# Design review: a minibinder against Pyrobaculum TusA

Target, a TusA family sulfurtransferase from Pyrobaculum: MSLFINCRLQYSVDELAVPGCPEGSLRAVAYIKEKQPGELVVKTVDEDCVKVLKLVLPLFNYFVVDEYREGEFHAVKVKRGKS

Starting design, a minibinder of 94 residues: PPLSPLARELVEEIKRRQEELFARLQKRLGDNGRMLRTIKTVMAVVLELVVPEFRANPGDDPELFREIREANEQFERIFEAAVDEEVARMRAAA

Folding the sequences together gives this model.
């Protein structure tokens, strides 16, 4: 059996777990500036930091497209806007 | 490296504008402590984003200063809009 059988195509969106804010939003901005992903999911256990992220990220051209819970995490998915 | 006098002056202007805005928003929000904490946290984030821009661009570029003032004014409009929505929710619940 060949080790070359079927590399699966993987759909992945960058995910970043962050602490509470302000540190969490600073980490998210730093990630965005460095990696410039097309999409990003930012996750945190701190519900108040979700509110901060939603206000901050649009200034860096990332706009909220989804918000959901994943276990104890609050998740915000953002997409890079057209510039 | 320390900020230039002009960059320091702009940072202090942003802080003063934040204090004045916070006082106005606090009067509208009353005892809504959660929303007030969110606003204060975002204000802190704004300052933590502005200072490194000056350190990365130490030449007192007037275009950078204009862009930072404009970004801060956009934050102020975002804060006003978020508080407008929250106050409307508070009145609907009363």
């Amino acid at each position: 059996m060949s080790l070359f059988i079927n590399c699966r195509l993987q759909y992945s969106v960058d995910e970043l777990a962050v602490p509470g804010c302000p540190e969490g939003s600073l980490r998210a901005v730093a990630y965005i500036k460095e990696k410039q992903p097309g999409e990003l999911v930012v996750k945190t256990v701190d519900e108040d930091c979700v509110k901060v992220l939603k206000l901050v990220l649009p200034l860096f051209n990332y706009f909220v497209v989804d918000e959901y819970r994943e276990g104890e995490f609050h998740a915000v998915k953002v997409k890079r806007g057209k510039s | 490296p320390p900020l230039s006098p002009l960059a320091r002056e702009l940072v202090e202007e942003i802080k003063r504008r934040q204090e004045e805005l916070f006082a106005r928003l606090q009067k509208r929000l009353g005892d809504n402590g959660r929303m007030l904490r969110t606003i204060k946290t975002v204000m802190a984030v704004v300052l933590e984003l502005v200072v490194p821009e000056f350190r990365a661009n130490p030449g007192d570029d007037p275009e950078l200063f204009r862009e930072i003032r404009e970004a801060n004014e956009q934050f102020e409009r975002i804060f006003e809009a978020a508080v407008d929505e929250e106050v409307a929710r508070m009145r609907a619940a009363a």

The site is mostly helical. It has a nonpolar patch made of target P22, L26, V29, V52, L55, V56, L59 and F60, along with C21 from a loop. Target E47, D48 and K51 form one charged margin, and K33 marks another. The binder lays helix 2 across the site, while helix 3 meets target L55 and L59.

All structures and effects on binding described here are computed, and none has been measured. Each candidate carries one mutation in the binder and is compared with the current lead, which at first is the starting design.

## Helix 3 and the target's leucines

Binder I78 rests against target L55 and L59, and I78E replaces it with glutamate. The candidate ranks lower, so isoleucine stays. No reliable bound arrangement emerges, but a likely cause is the cost of stripping water from a carboxylate to place it against leucines, which cannot compensate for its charge.

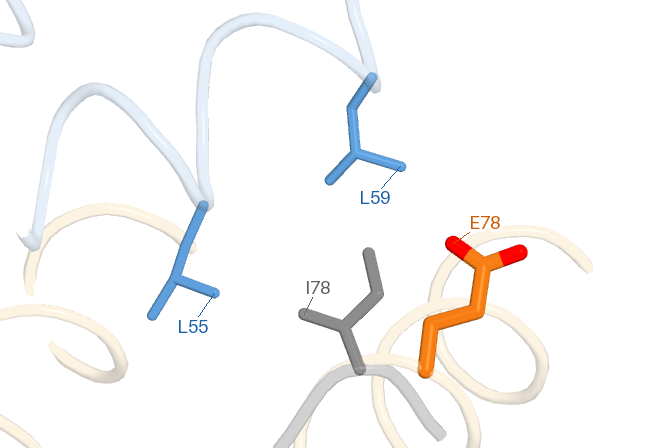
I78E laid onto the earlier pose beside target L55 and L59, with the old side chain gray, the new one orange and target residues blue. Here and below, any dashes link polar atoms that lie close in one sampled model; the description keeps to bonds found in a majority of the models.

F75H puts histidine in place of a binder phenylalanine that touches target L59. Predicted affinity rises, and this candidate becomes the current lead. H75 keeps the L59 contact and adds a hydrogen bond to the backbone of target L55, although binder Q74 and I78 lose touch with L59. A smaller ring that can both pack and form a hydrogen bond may suit a spot where the target's backbone is within reach.

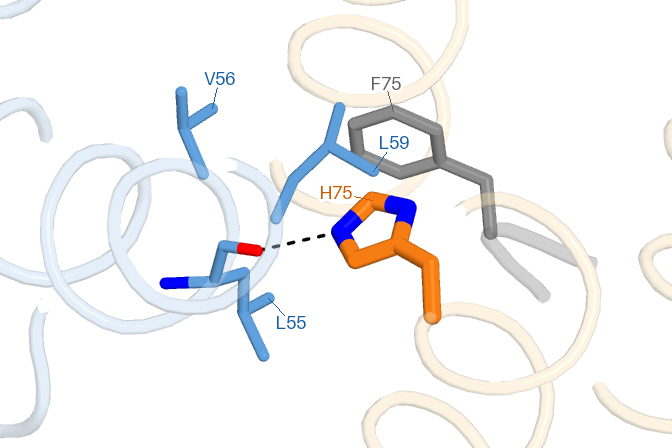
F75H with target L55, V56 and L59.

## Helix 2, from the charged margin inward

Binder T38 lies against target K51 and V52. T38I, which keeps the branched shape but removes the hydroxyl, is predicted to boost binding and is carried forward. I38 retains both neighbors and also reaches target D48. Charged residues have nonpolar stems, and isoleucine probably covers these better than threonine does.

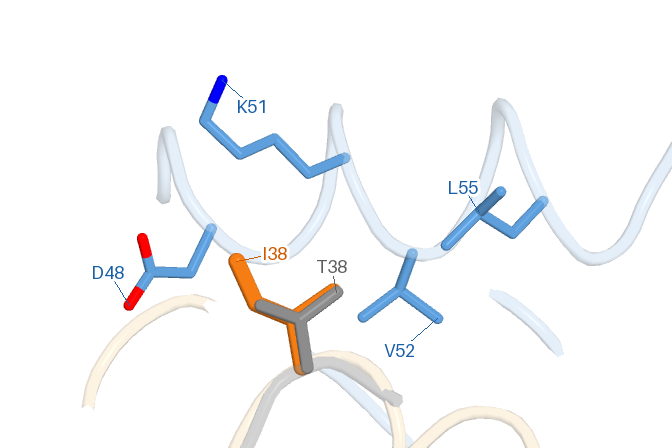
T38I among target D48, K51, V52 and L55.

I38D places aspartate where the new isoleucine meets target D48, K51 and V52. This candidate ranks far lower, and the lead keeps I38. The complex cannot be modelled with confidence. Although aspartate could in principle pair with K51, it gives up nonpolar surface and would sit near the negative D48, which plausibly outweighs any attraction.

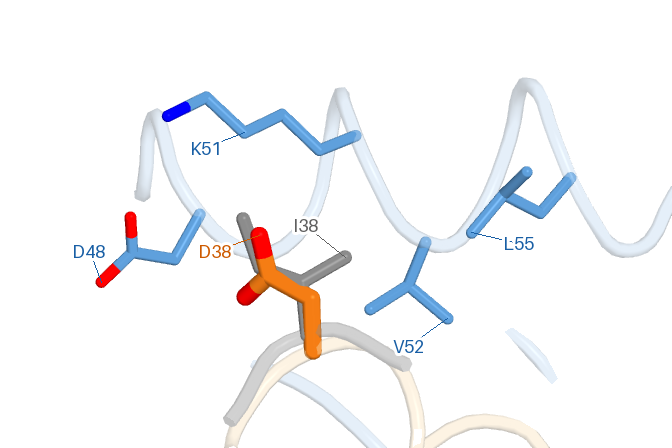
I38D with target D48, K51, V52 and L55.

Further along the helix, binder V45 contacts target P22 and V56, and V45F gives it an aromatic ring. Predicted affinity falls steeply, so valine is retained. F45 touches target L26, V29 and V56, but binder T41 loses target P22 and V52, and binder L49 loses target L26. Elsewhere, binder E86 forms a salt bridge with target K51, while binder R89 brings a like charge near that lysine. The ring appears too bulky to fit without unseating its neighbors.

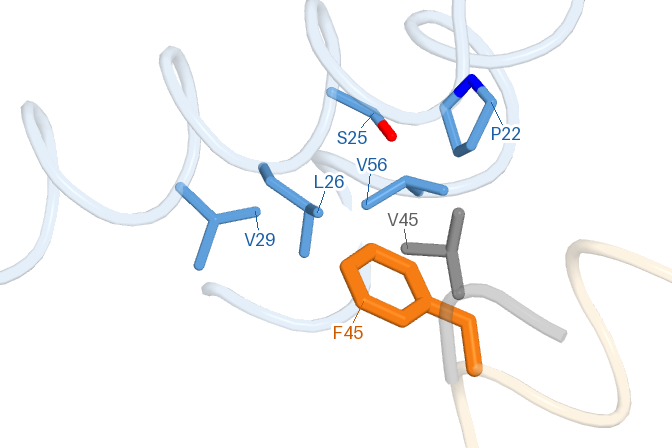
V45F amid target P22, S25, L26, V29 and V56.

## Around target L59, F60 and K33

H75F returns phenylalanine to the position where binder H75 touches target L59 and hydrogen-bonds to the backbone of target L55. The result is a poorer predicted binder, and histidine stays. F75 contacts target V56 and L59 but cannot make the hydrogen bond. Binder E48 gains target L26, while binder V46 and I78 lose target L59 and P58, respectively. Histidine is thus preferred with either threonine or isoleucine at binder position 38, possibly for its size as well as its polarity.

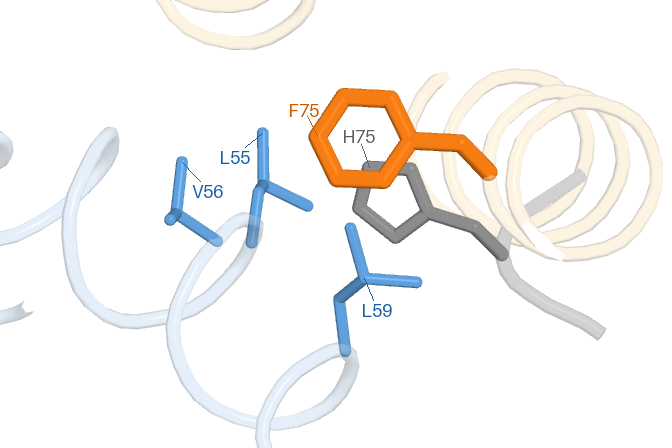
H75F beside target L55, V56 and L59.

Binder L49 sits among target L26, V29 and F60, and L49E makes it acidic. The mutation is predicted to diminish binding greatly and is dropped. The binder's placement becomes uncertain, leaving no new contacts to interpret. This nonpolar cluster presumably accommodates a charge poorly, even with target K33 nearby.

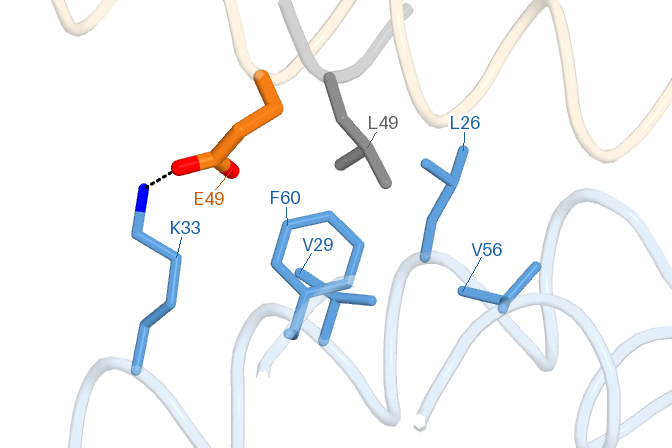
L49E with target L26, V29, K33, V56 and F60.

E53S substitutes serine for the binder glutamate that forms a salt bridge with target K33. The candidate ranks lower, leaving the lead unchanged. S53 only grazes the lysine, and binder V46 loses target L59. The missing charge pair is the simplest explanation, since serine is both short and neutral.

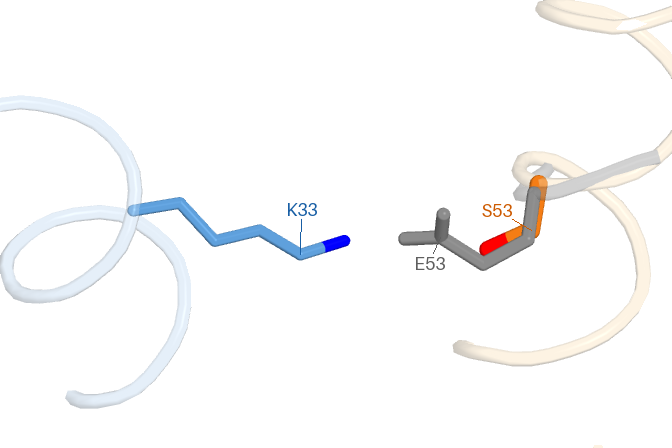
E53S opposite target K33.

## Helix 3 beside target L55

Binder F79 has only marginal contact with target L55, and F79L exchanges its ring for a smaller aliphatic group. This is a better predicted binder and becomes the current lead, now T38I/F75H/F79L. L79 is just as marginal a neighbor of L55. Binder E48 regains target L26 and binder Q74 regains target L59, while binder V46 loses L59 and binder H75 loses its backbone hydrogen bond. Direct contacts do not explain the gain, though leucine may let the helices settle differently.

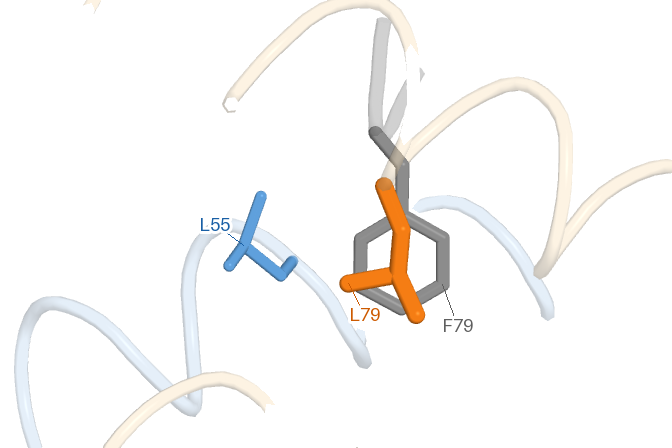
F79L next to target L55.

L79Y puts tyrosine at the same position, where leucine just brushes target L55. Predicted affinity falls sharply, and L79 is kept. Y79 has no consistent contact with the target, and binder Q74 and I78 lose target L59 and L55, respectively. Both aromatic residues rank below leucine here, suggesting that a large ring disturbs how helix 3 sits.

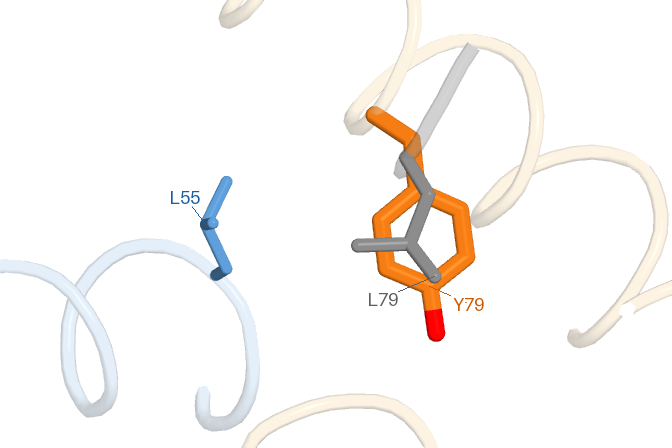
L79Y near target L55.

## Helix 2 along target E47 to V56

Binder R34 forms salt bridges with target E47 and D48 and lies against D48 and K51, close to the lysine's positive charge. R34M makes the position neutral. The ranking is essentially unchanged, and the lead keeps arginine. M34 touches target K51, and binder I38 picks up target V52, a contact absent from the current lead. Losing the salt bridges may be offset by this packing and by relief of repulsion.

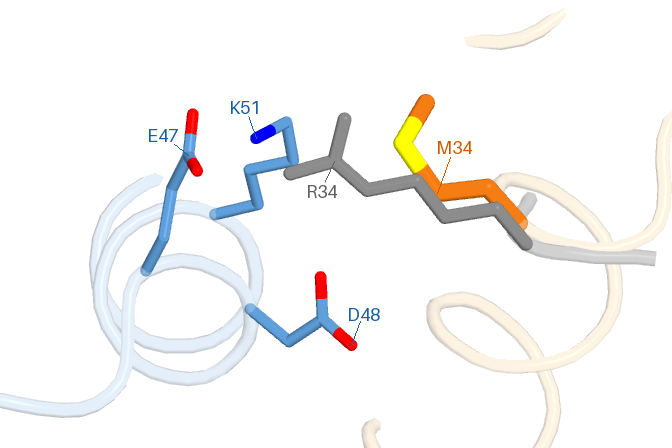
R34M facing target E47, D48 and K51.

V42P introduces proline where binder V42 nestles among target V52, L55 and V56. The candidate ranks far lower and is set aside. The binder shifts on the target, and P42 meets target P22 instead. Binder V45 loses target P22 and S25, and binder E48 loses target L26. Proline lacks the amide hydrogen that helical bonding needs, so it probably distorts helix 2 as well as removing valine's packing.

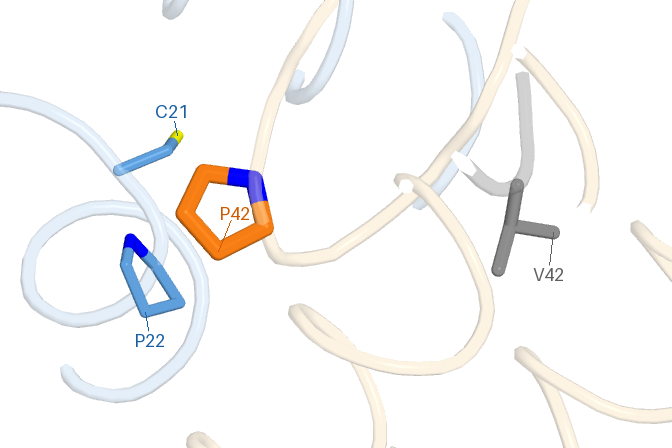
V42P with target C21 and P22, the old binder laid onto the new pose.

## The rim and center of the nonpolar patch

At the rim, binder Q74 leans on target L59, and Q74Y makes it aromatic. Predicted affinity holds about level, so glutamine remains. Y74 touches the same leucine, and binder H75 recovers its hydrogen bond to the backbone of target L55. That bond returns here without a clear benefit and disappears in the higher-ranking F79L, so it seems not to decide the ranking alone.

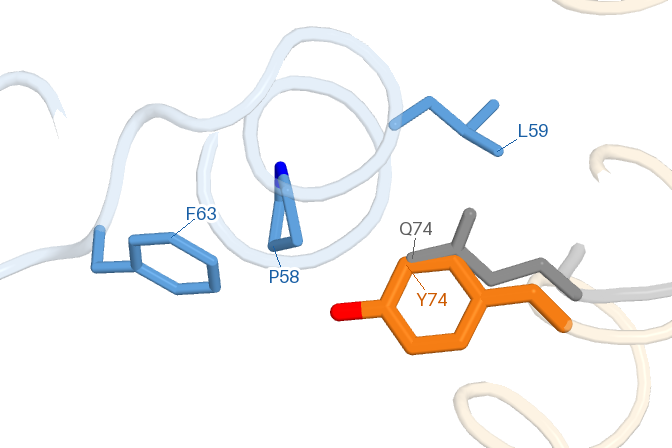
Q74Y alongside target P58, L59 and F63.

In the center, binder V45 now contacts target P22, S25 and V56. V45W installs tryptophan and yields a much poorer predicted binder, which is not taken forward. W45 hydrogen-bonds to target S25 and touches S25, L26, V29 and V56, and binder V46, H75 and L79 also gain interactions. However, binder T41 loses target C21, P22 and V52. As with phenylalanine, the bulk probably pries that part of helix 2 away, at a cost the new contacts cannot repay.

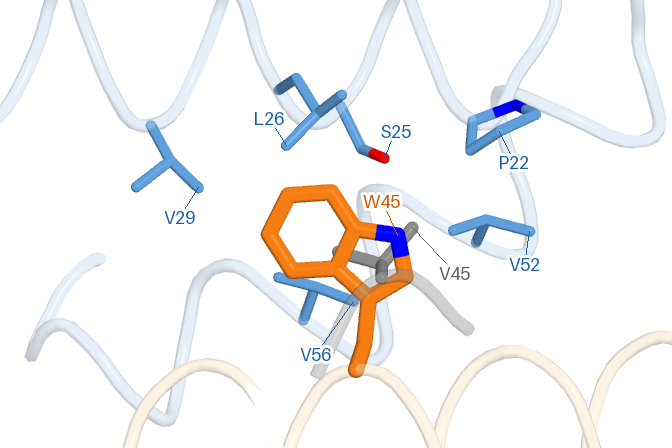
V45W surrounded by target P22, S25, L26, V29, V52 and V56.

V45E brings glutamate to the same spot between target P22, S25 and V56. A large fall in predicted affinity follows, and valine again stays. E45 hydrogen-bonds to target S25 and touches L26, but no longer meets P22 or V56. Binder R34, T41 and Q74 lose packing against target D48, C21 and L59, respectively. All three replacements are longer than valine and disturb T41, which points to a size limit, probably compounded here by partial burial of a charge.

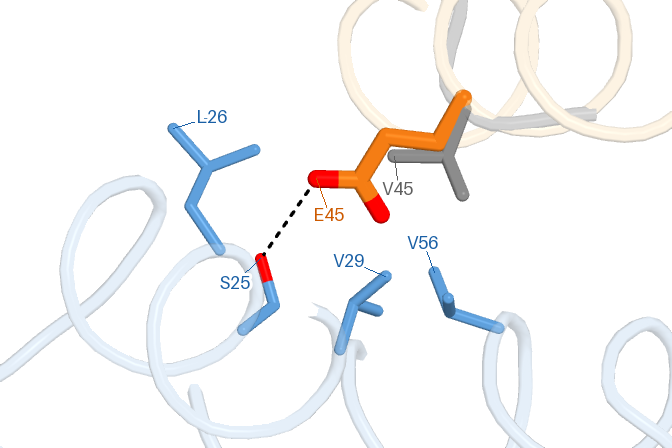
V45E with target S25, L26, V29 and V56, the old binder laid onto the new pose.

## The periphery near target L59, L26 and K33

Q74K gives a positive charge to the binder glutamine that rests on target L59. The candidate ranks about even with the current lead and does not replace it. K74 keeps the L59 contact and adds a hydrogen bond to the backbone of target P58. Glutamine, tyrosine and lysine fare alike, perhaps because each can lay carbon atoms against the leucine while keeping its polar tip near water.

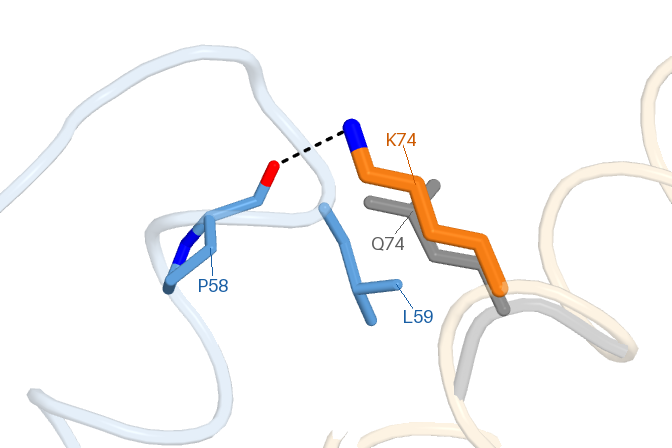
Q74K beside target P58 and L59.

Binder P52, in helix 2, makes no persistent contact with the target. Changing it to glutamine, P52Q, is predicted to boost binding, and the mutation joins the lead. Q52 only skims target L26, which hardly accounts for the result. A plausible reason lies within the binder, since glutamine restores a backbone amide hydrogen and may steady the helix that carries L49 and E53.

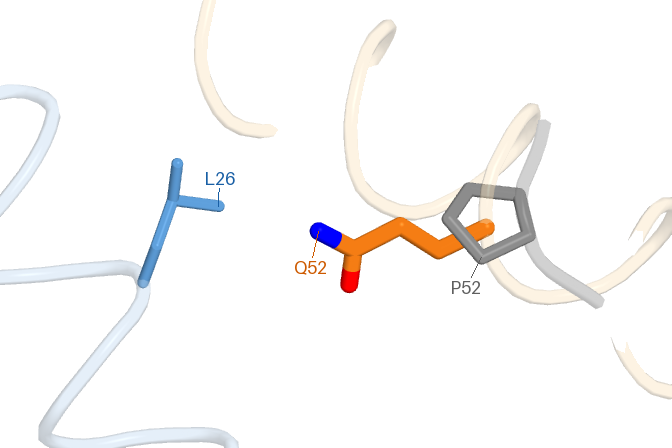
P52Q near target L26.

E53D shortens the binder side chain that pairs with target K33. Predicted affinity is about the same, and the lead retains glutamate. D53 still forms the salt bridge. Taken with the lower rank of serine, this suggests that negative charge matters more here than exact length.

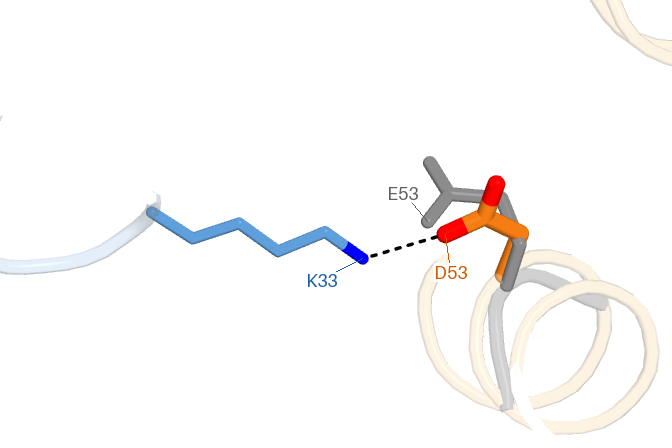
E53D across from target K33.

## The interface as a whole

The best design overall is T38I/P52Q/F75H/F79L. It ranks far higher than the starting design, and its interface is predicted with confidence.

Final sequence: PPLSPLARELVEEIKRRQEELFARLQKRLGDNGRMLRIIKTVMAVVLELVVQEFRANPGDDPELFREIREANEQHERILEAAVDEEVARMRAAA

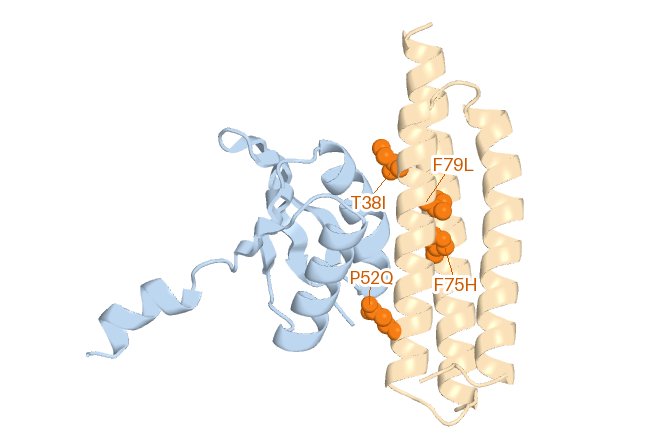
The final complex, with the target pale blue, the binder pale orange and side chains that differ from the start as orange spheres.

The predictions favor a regular helix 2 that presents modestly sized side chains to the nonpolar patch. At its core, binder T41 meets target C21, P22 and V52, binder V42 meets V52, L55 and V56, and binder V45 fits against P22, S25 and V56. Aliphatic residues are favored on either side, with binder I38 against target D48 and K51 and binder L49 against target L26, V29 and F60. An acid of either length suits position 53 opposite target K33, and glutamine is preferred to proline at 52.

On helix 3, the predictions favor binder I78 over target L55 and L59, with histidine at 75 and leucine at 79, and binder A82 also touches L55. Binder positions 34 and 74 tolerate the substitutions tried. The features to avoid, by the same predictions, are acids at binder positions 38, 45, 49 and 78, aromatic rings at 45 and 79, proline within helix 2, and loss of the negative charge at 53.